# Substitutions in a minibinder for D-alanine aminotransferase

This site on D-alanine aminotransferase from Nitrospiraceae mixes exposed leucines and prolines with polar side chains and open stretches of backbone. A binder has to cover the nonpolar surface while compensating any polar groups that it cuts off from water.

Target sequence: MLDIGYLNGRFSPLEEIKISPDDRGFLFGDGVYEVIRTYHGVPAFWCEHFARLGRSAREIQLIFSLEQTDFHRLLITGIQQSGYQEGKIYIQVTRGVAPREHFFPQNGDPTVFMSFRKMSALPTEVCQKGVSVITLPDNRWGRCDIKSLNLLPNVLAKQKAREAKAFEGIFVKDGWVTEGATSNIFSVKDGVIRTPERNHLVLAGVTQQQVVTLAQAKGWEVQFGPISLLELLQSDEVFLVGTTIEVLPVIQVNGSPILEGKPGPISTALQQKFSSYVSGLTLSETL

Starting minibinder, 64 residues: GLTEEEMERRLNATLQKFMGAGDHGSAFAKAFYKTIHDATKDGRSDKELLEALIELLPEHERNN

Predicted structure:
Amino acid sequence: MLDIGYLNGRFSPLEEIKISPDDRGFLFGDGVYEVIRTYHGVPAFWCEHFARLGRSAREIQLIFSLEQTDFHRLLITGIQQSGYQEGKIYIQVTRGVAPREHFFPQNGDPTVFMSFRKMSALPTEVCQKGVSVITLPDNRWGRCDIKSLNLLPNVLAKQKAREAKAFEGIFVKDGWVTEGATSNIFSVKDGVIRTPERNHLVLAGVTQQQVVTLAQAKGWEVQFGPISLLELLQSDEVFLVGTTIEVLPVIQVNGSPILEGKPGPISTALQQKFSSYVSGLTLSETL
Amino acid sequence: GLTEEEMERRLNATLQKFMGAGDHGSAFAKAFYKTIHDATKDGRSDKELLEALIELLPEHERNN
């Protein structure tokens, strides 16, 4: 088993991948990305991730040629070459190699890069006991609905969370909760599940949607709407969702416990249902 | 009295100050968060909570 890279039509050991210093992803962050988690060799929600990669690229007028069936074939090939049953696939498309000019190159070829790495599950204790988070000012750009490479505010937020011994930093803009640096956030109050509205400050999460679907299948009410920081602090439960963390209860915000300071019943049920769902994933019909 | 909307605006401004420079651990911030947590566990009304939080503010900040 080894880490595998894909670059513009060619697979190789990841350590052998070379990116040009004139790639606009490196020079400008001029690109978009996706992350897909592999469960027992199966790339989870790969169709949804591909669709979002396409939407993000269109929003920055980045045209690249990769059909859905070819994308799936690349995922399967990379997983097989890596040998990882539990893995993480990072996909990045940049506007490619060009002279350093801010405007778009006339005849550029996009760079398509993928990495296939082993993914360690979160420790069982973390999943069962829940995590702490801190809140931070949301000073990201105004198009966070695009999964772009412009992640410096997210990097700084995660670093501040780590320094505070918190699992995640939650962005707040003008008193309103938006999302975590690497996650979407949900609150539960009086049996109603809420998550911030999908707008230009919130990425429409693939895991977020799957959790909404699971909650609705249980007959639980789910609302997309504004959540103030004050409302978040008054919640019965808080939980994070994301590709790599699945469903993760939050038991403390800014040093203050959420209700009893332990995972609540809705968070725990959704965590179990999501885990059961992904455990049952099978590969689609081979091409 | 202040309206609930005015109370919420001022309390959100205070919460934003805590987030700047990571000031969640000060004695004032801890008292603020503890008041929210205690009221939530006790099932107090939103109005009771907002009024309690306003009383924690220095008089100058209550009038901003």

All structures and changes in binding described here come from computation, and none has been measured. Each design is built from, and compared with, the best one so far, called the reference. Substitutions are always in the binder.

## p.Tyr33Val

The p.Tyr33Val variant's predicted affinity for the target decreases sharply. In the starting design, Tyr33 on binder helix 2 lies against target Leu233, Asn254 and Ser256 and hydrogen-bonds to Asn254. With valine, no reliable bound arrangement emerges, plausibly because this short side chain has neither the ring's reach nor its hydroxyl. The starting design remains the reference.

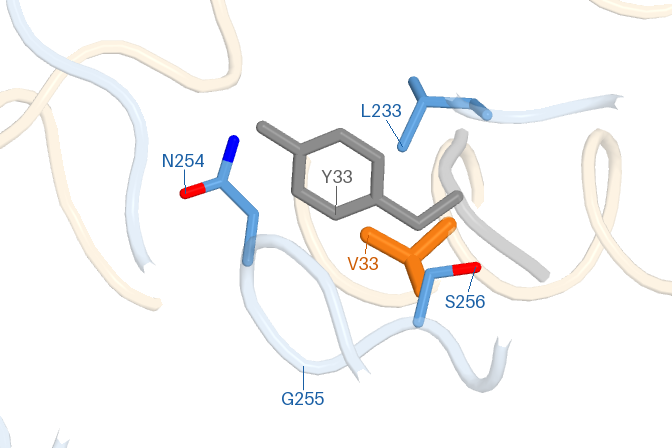
The p.Tyr33Val site, with the old side chain in gray, the new one in orange, and target Leu233, Asn254, Gly255 and Ser256 in blue. Here and below, any dashes link polar atoms that lie close in one sampled model; only those that persist from model to model count as bonds in the text.

## p.Gly20Asp

Benchmarked against the reference, the p.Gly20Asp variant ranks far higher for predicted binding. Position 20, on helix 1, only grazes target Pro137 with either residue, and binder Gln16 loses its packing against target Asp174, so the contacts do not explain the gain. Replacing a flexible glycine may steady the helix. This design becomes the reference, and Asp20 carries forward.

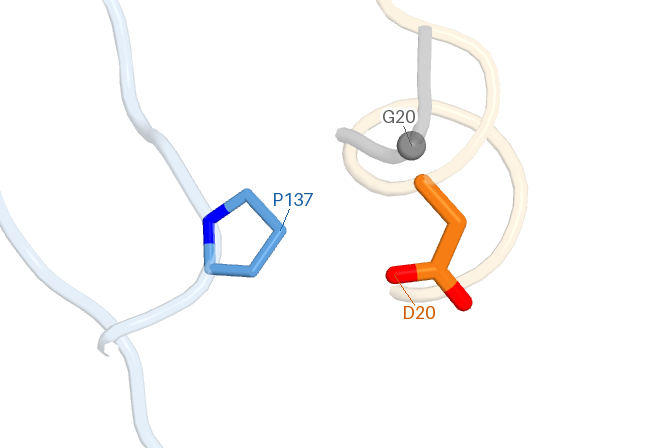
The p.Gly20Asp substitution beside target Pro137.

## p.Met19Trp and p.Lys41His

If p.Met19Trp and p.Lys41His are made together, affinity is expected to fall steeply. In the reference, Met19 on helix 1 rests against target Thr135, Leu136, Pro137, Val172 and Leu229, while Lys41 on helix 2 forms a salt bridge with target Glu260. The variant cannot be placed on the target with confidence. Tryptophan may be too bulky, and a mostly neutral histidine would pair poorly with glutamate, but the effects cannot be separated. Neither is kept.

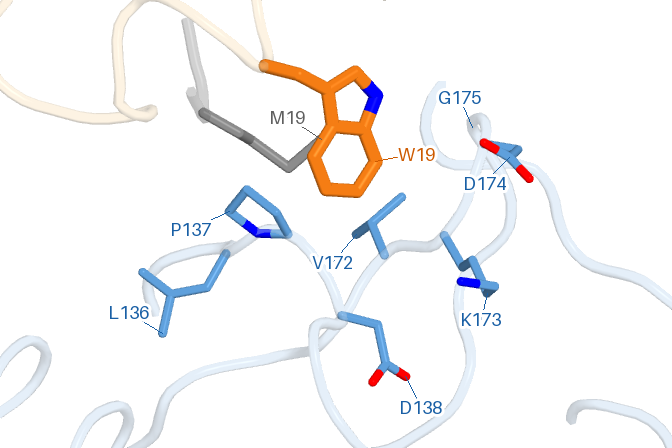
The p.Met19Trp substitution with target Leu136 to Asp138 and Val172 to Gly175.

## p.Asp20Glu

With p.Asp20Glu, predicted binding weakens. Glutamate keeps the negative charge at this helix 1 position and, like aspartate, merely brushes target Pro137. The contacts offer no explanation, though the result suggests that charge alone is not what favors aspartate. Asp20 stays.

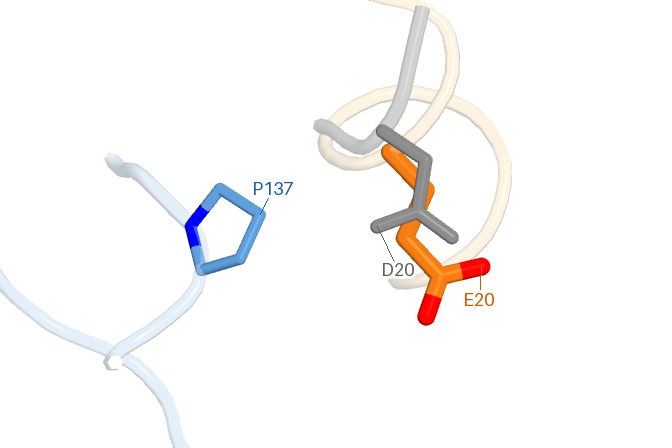
The p.Asp20Glu substitution next to target Pro137.

## p.His24Lys

The p.His24Lys variant's computed affinity decreases greatly. From a binder loop, His24 hydrogen-bonds to the backbone of target Thr135, and both packs against and hydrogen-bonds to target Asn254. Lysine makes no lasting contact with the target, which suggests that its flexible chain and terminal amine are a poor substitute for a flat ring here. The reference is unchanged.

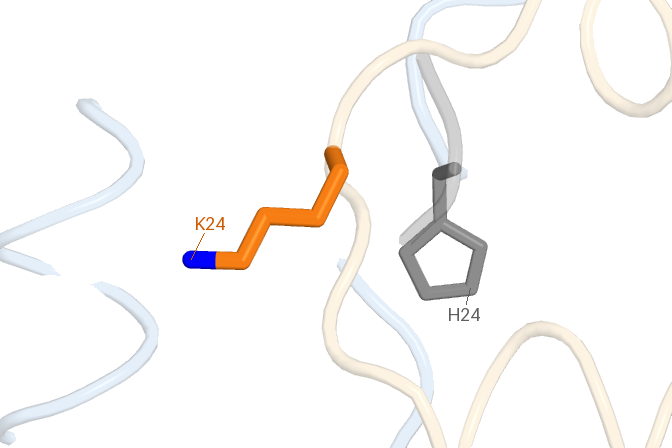
The p.His24Lys site, with the old binder superimposed on the new pose and no target residue near enough to draw.

## p.Asp20Lys

Set against the reference, the p.Asp20Lys variant ranks lower for predicted binding. The charge on this helix 1 residue reverses, but its contact with target Pro137 remains marginal. Binder Gln16 gains packing against target Asp174 and Gly175, so the contacts do not account for the decline. Since glutamate also falls short, a short side chain may be part of the advantage of Asp20, which is retained.

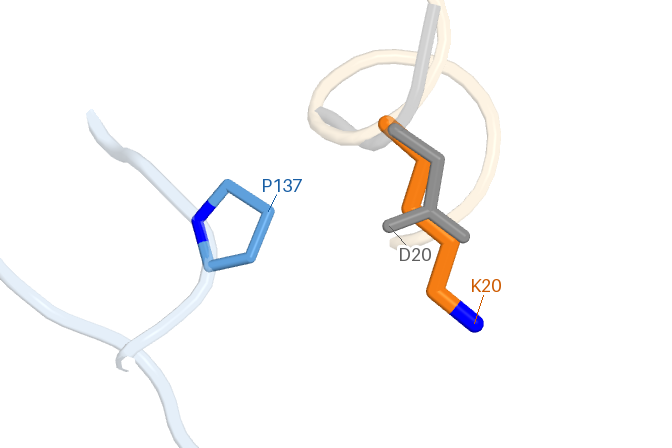
The p.Asp20Lys substitution alongside target Pro137.

## p.Tyr33Phe and p.Ile36Glu

When p.Tyr33Phe is combined with p.Ile36Glu, affinity is expected to drop a long way. Both positions are on helix 2, where Tyr33 hydrogen-bonds to target Asn254 and Ile36 covers target Leu230 and Leu233. The variant yields no trustworthy model of the complex. Phenylalanine lacks the hydroxyl, and glutamate would press a charge against leucines, so either or both could be responsible. The pair is dropped.

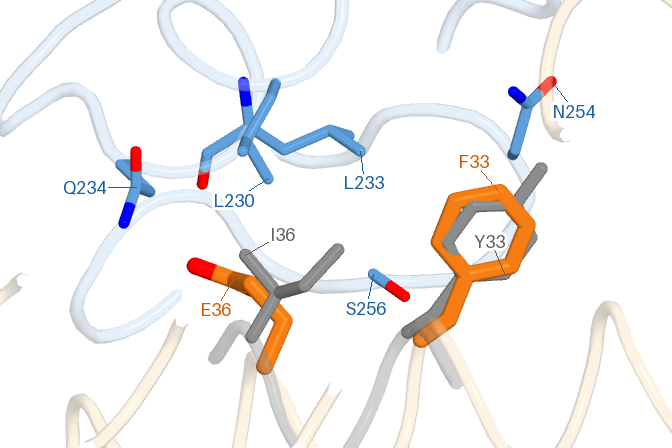
The p.Tyr33Phe and p.Ile36Glu substitutions with target Leu230, Leu233, Gln234, Asn254 and Ser256.

## p.Leu15Val and p.His37Leu

With p.Leu15Val and p.His37Leu, modelled binding weakens severely. Leu15 on helix 1 meets target Leu229, Leu230 and Leu233 in the reference. His37 on helix 2 lies against target Pro257 and Leu259 and hydrogen-bonds to the latter's backbone. How the variant would sit is uncertain. Valine may not reach the leucines, and a leucine side chain cannot form histidine's hydrogen bond, but neither change is tested alone. Both are discarded.

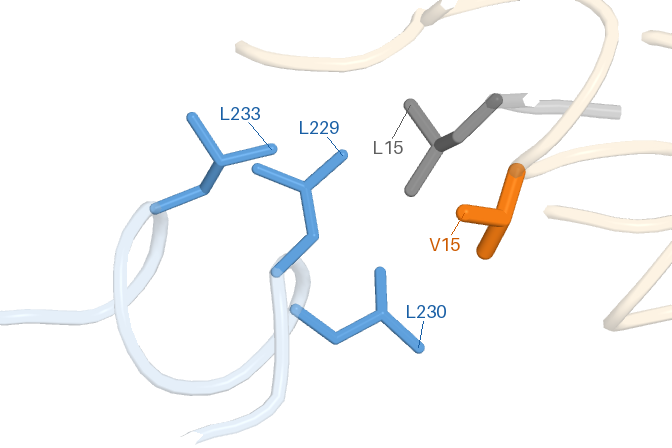
The p.Leu15Val substitution with target Leu229, Leu230 and Leu233.

## p.His24Asn

The p.His24Asn variant's predicted affinity decreases by a wide margin. His24 links the binder loop to target Thr135 and Asn254, whereas the asparagine design has no dependable placement on the target. Asparagine can form hydrogen bonds, so polarity alone appears insufficient, and its smaller amide may lack the necessary reach or surface. The reference stands.

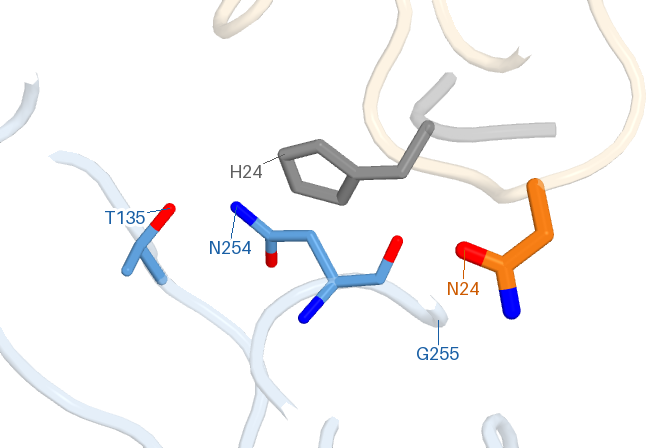
The p.His24Asn variant overlaid on the earlier design's pose, with target Thr135, Asn254 and Gly255.

## p.Ile36Leu

Compared with the reference, the p.Ile36Leu variant ranks far lower for computed binding. Leucine at this helix 2 position keeps isoleucine's contacts with target Leu230 and Leu233 and adds Gln234. Binder Leu11 also gains packing against target Leu230, and binder Asn12 a hydrogen bond to that residue's backbone. These additions leave the loss unexplained, although isoleucine's branching close to the backbone may give a better fit. Ile36 is retained.

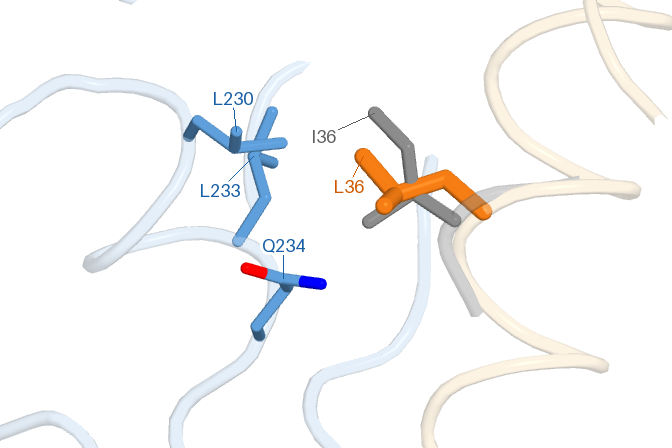
The p.Ile36Leu substitution with target Leu230, Leu233 and Gln234.

## p.Met19Thr

If p.Met19Thr is made, affinity is expected to increase. On helix 1, threonine gives up methionine's contacts with target Val172 and Leu229, still packs against Thr135, Leu136 and Pro137, and adds a hydrogen bond to Thr135.

Elsewhere, binder Asn12 gains hydrogen bonds to the backbone of target Leu229 and Leu230, as does binder Gln16 to that of target Val172. Binder His24 loses its bond to the target Thr135 backbone. A small polar residue may let helix 1 settle where its amide side chains can reach the target's main chain. Thr19 joins Asp20 in the new reference.

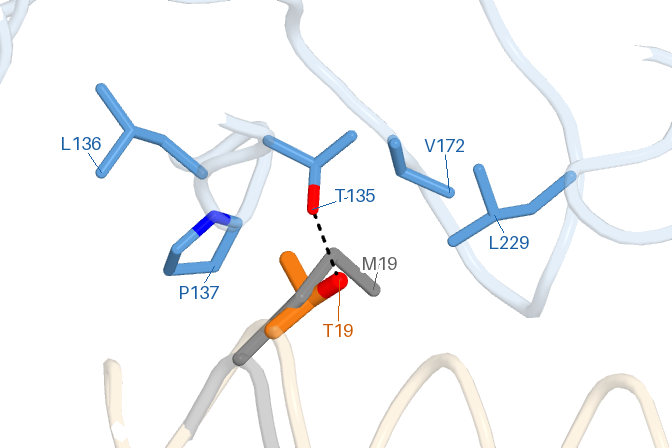
The p.Met19Thr substitution with target Thr135, Leu136, Pro137, Val172 and Leu229.

## p.His24Arg and p.Asp46Gln

With p.His24Arg and p.Asp46Gln, predicted binding improves. In the loop, arginine loses histidine's hydrogen bond to target Asn254 but still lies against it and also reaches target Ile134. Position 46, on helix 3, only skims target Gln234 before and after.

Arginine's flat guanidinium may offer a packing surface that lysine and asparagine lack. However, those were tested before Thr19 was present, and removing the charge at position 46 could also contribute. Both substitutions enter the reference, with the credit unresolved.

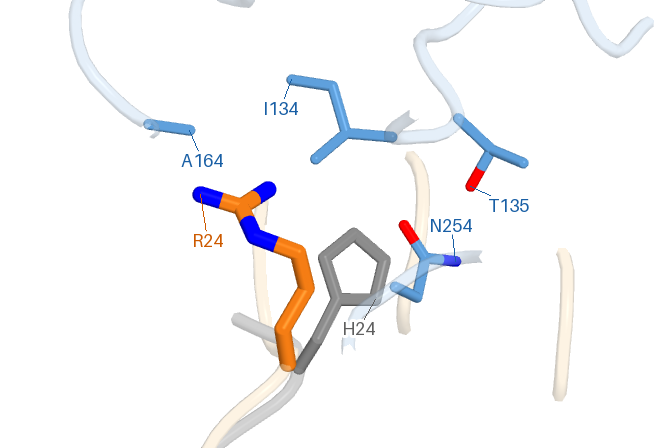
The p.His24Arg substitution with target Ile134, Thr135, Ala164 and Asn254.

## p.Leu57Ile

The p.Leu57Ile variant's modelled affinity is essentially maintained. Neither residue makes persistent contact with the target from this binder loop, which probably explains why the exchange matters so little. The reference keeps Leu57.

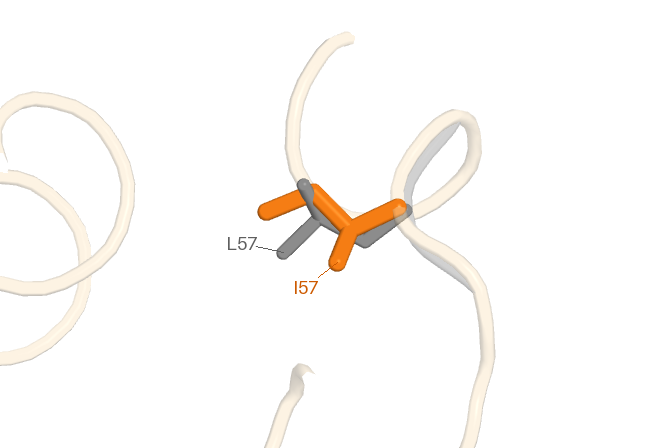
The p.Leu57Ile site, with no target residue close enough to show.

## p.Leu11Ala

Benchmarked against the reference, the p.Leu11Ala variant ranks about equally for predicted binding. Leu11 on helix 1 leans on target Leu230, which alanine scarcely reaches, and binder Gln46 gains a hydrogen bond to target Gln234. The leucine contact may be peripheral, or the new bond may offset its loss. The substitution is not carried forward.

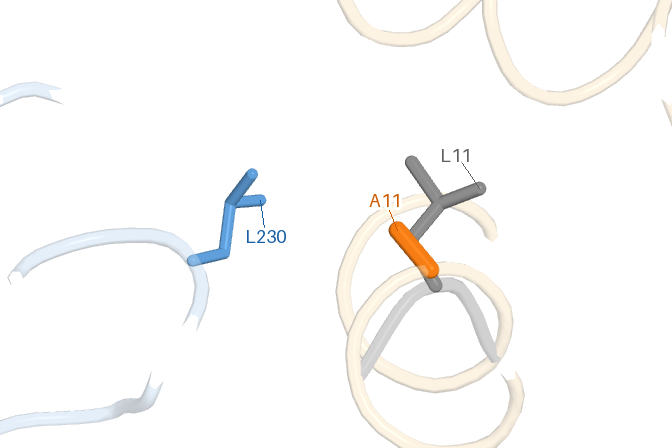
The p.Leu11Ala substitution beside target Leu230.

## p.Glu8Lys and p.Arg24Phe

When p.Glu8Lys and p.Arg24Phe come together, affinity is expected to stay about where it is. Position 8 on helix 1 hardly meets target Leu230 with either charge. In the loop, phenylalanine covers target Ile134 and Asn254 as arginine does. Unless the substitutions offset each other, a broad, flat group seems to matter more at position 24 than positive charge. Neither is adopted.

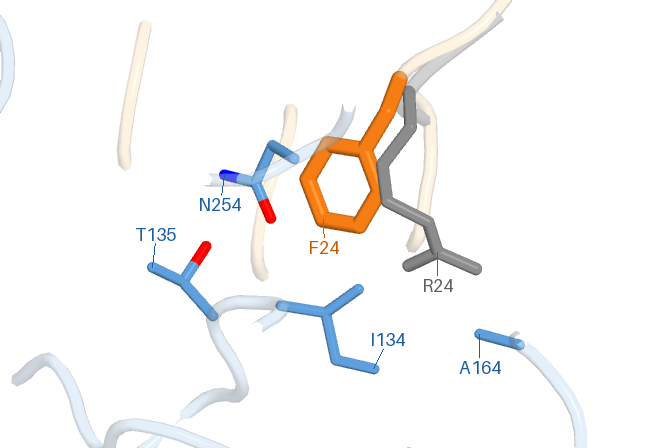
The p.Arg24Phe substitution with target Ile134, Thr135, Ala164 and Asn254.

## p.Thr40Val

With p.Thr40Val, computed binding holds roughly steady. Threonine and valine have similar shapes, and each packs against target Gln234 from helix 2, so the hydroxyl appears dispensable. Binder Lys41 loses its contact with target Leu259 and its salt bridge with target Glu260 at no evident net cost. The reference keeps Thr40.

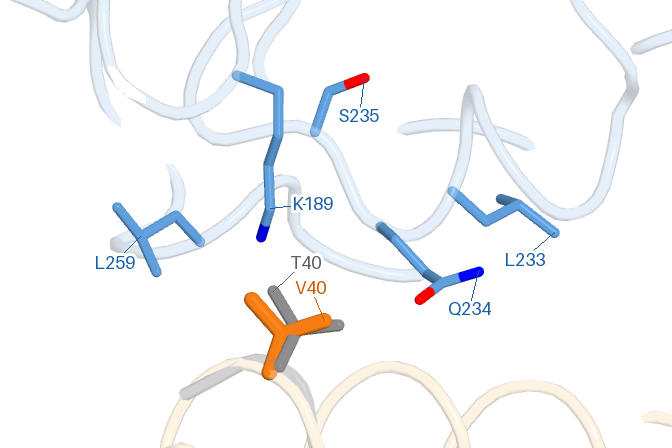
The p.Thr40Val substitution with target Lys189, Leu233, Gln234, Ser235 and Leu259.

## The resulting design

The best design overall carries p.Met19Thr, p.Gly20Asp, p.His24Arg and p.Asp46Gln. It ranks far above the starting design for predicted binding, and its interface is modelled with confidence.

Final sequence: GLTEEEMERRLNATLQKFTDAGDRGSAFAKAFYKTIHDATKDGRSQKELLEALIELLPEHERNN

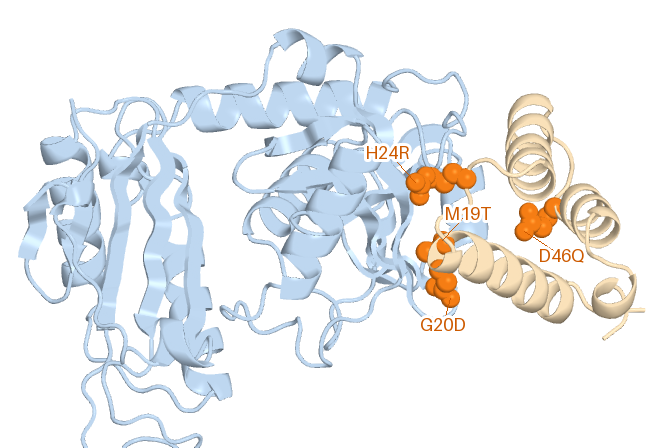
The whole final complex, with the target in pale blue, the binder in pale orange, and side chains that differ from the start as orange spheres.

## What this target wants from a binder

The predictions favor nonpolar cover for target Leu229, Leu230 and Leu233, supplied by binder Leu15, Ile36 and the ring of Tyr33. Shape appears to count, since even leucine fares much worse at position 36. Binder Tyr33 and His37 combine ring packing with hydrogen bonds, to target Asn254 and the Leu259 backbone respectively. The evidence for Leu15, His37 and the tyrosine hydroxyl in particular is less certain, because it comes from paired substitutions.

On helix 1, the predictions favor a small hydrogen-bonding threonine at position 19, with Asn12 and Gln16 reaching the target backbone. They prefer aspartate at position 20 to glycine, glutamate or lysine, for reasons the contacts do not reveal. Binder position 24 appears to suit a broad, flat group against target Ile134 and Asn254, such as arginine or phenylalanine. Binder positions 8, 11, 40 and 57 tolerate the changes tried, and the Lys41 salt bridge seems optional.

The predictions argue most directly against valine at binder position 33, leucine at 36, lysine or asparagine at 24, and glycine at 20. Paired substitutions also suggest avoiding a bulky ring at position 19 and a charge at position 36, where it would face the target's leucines.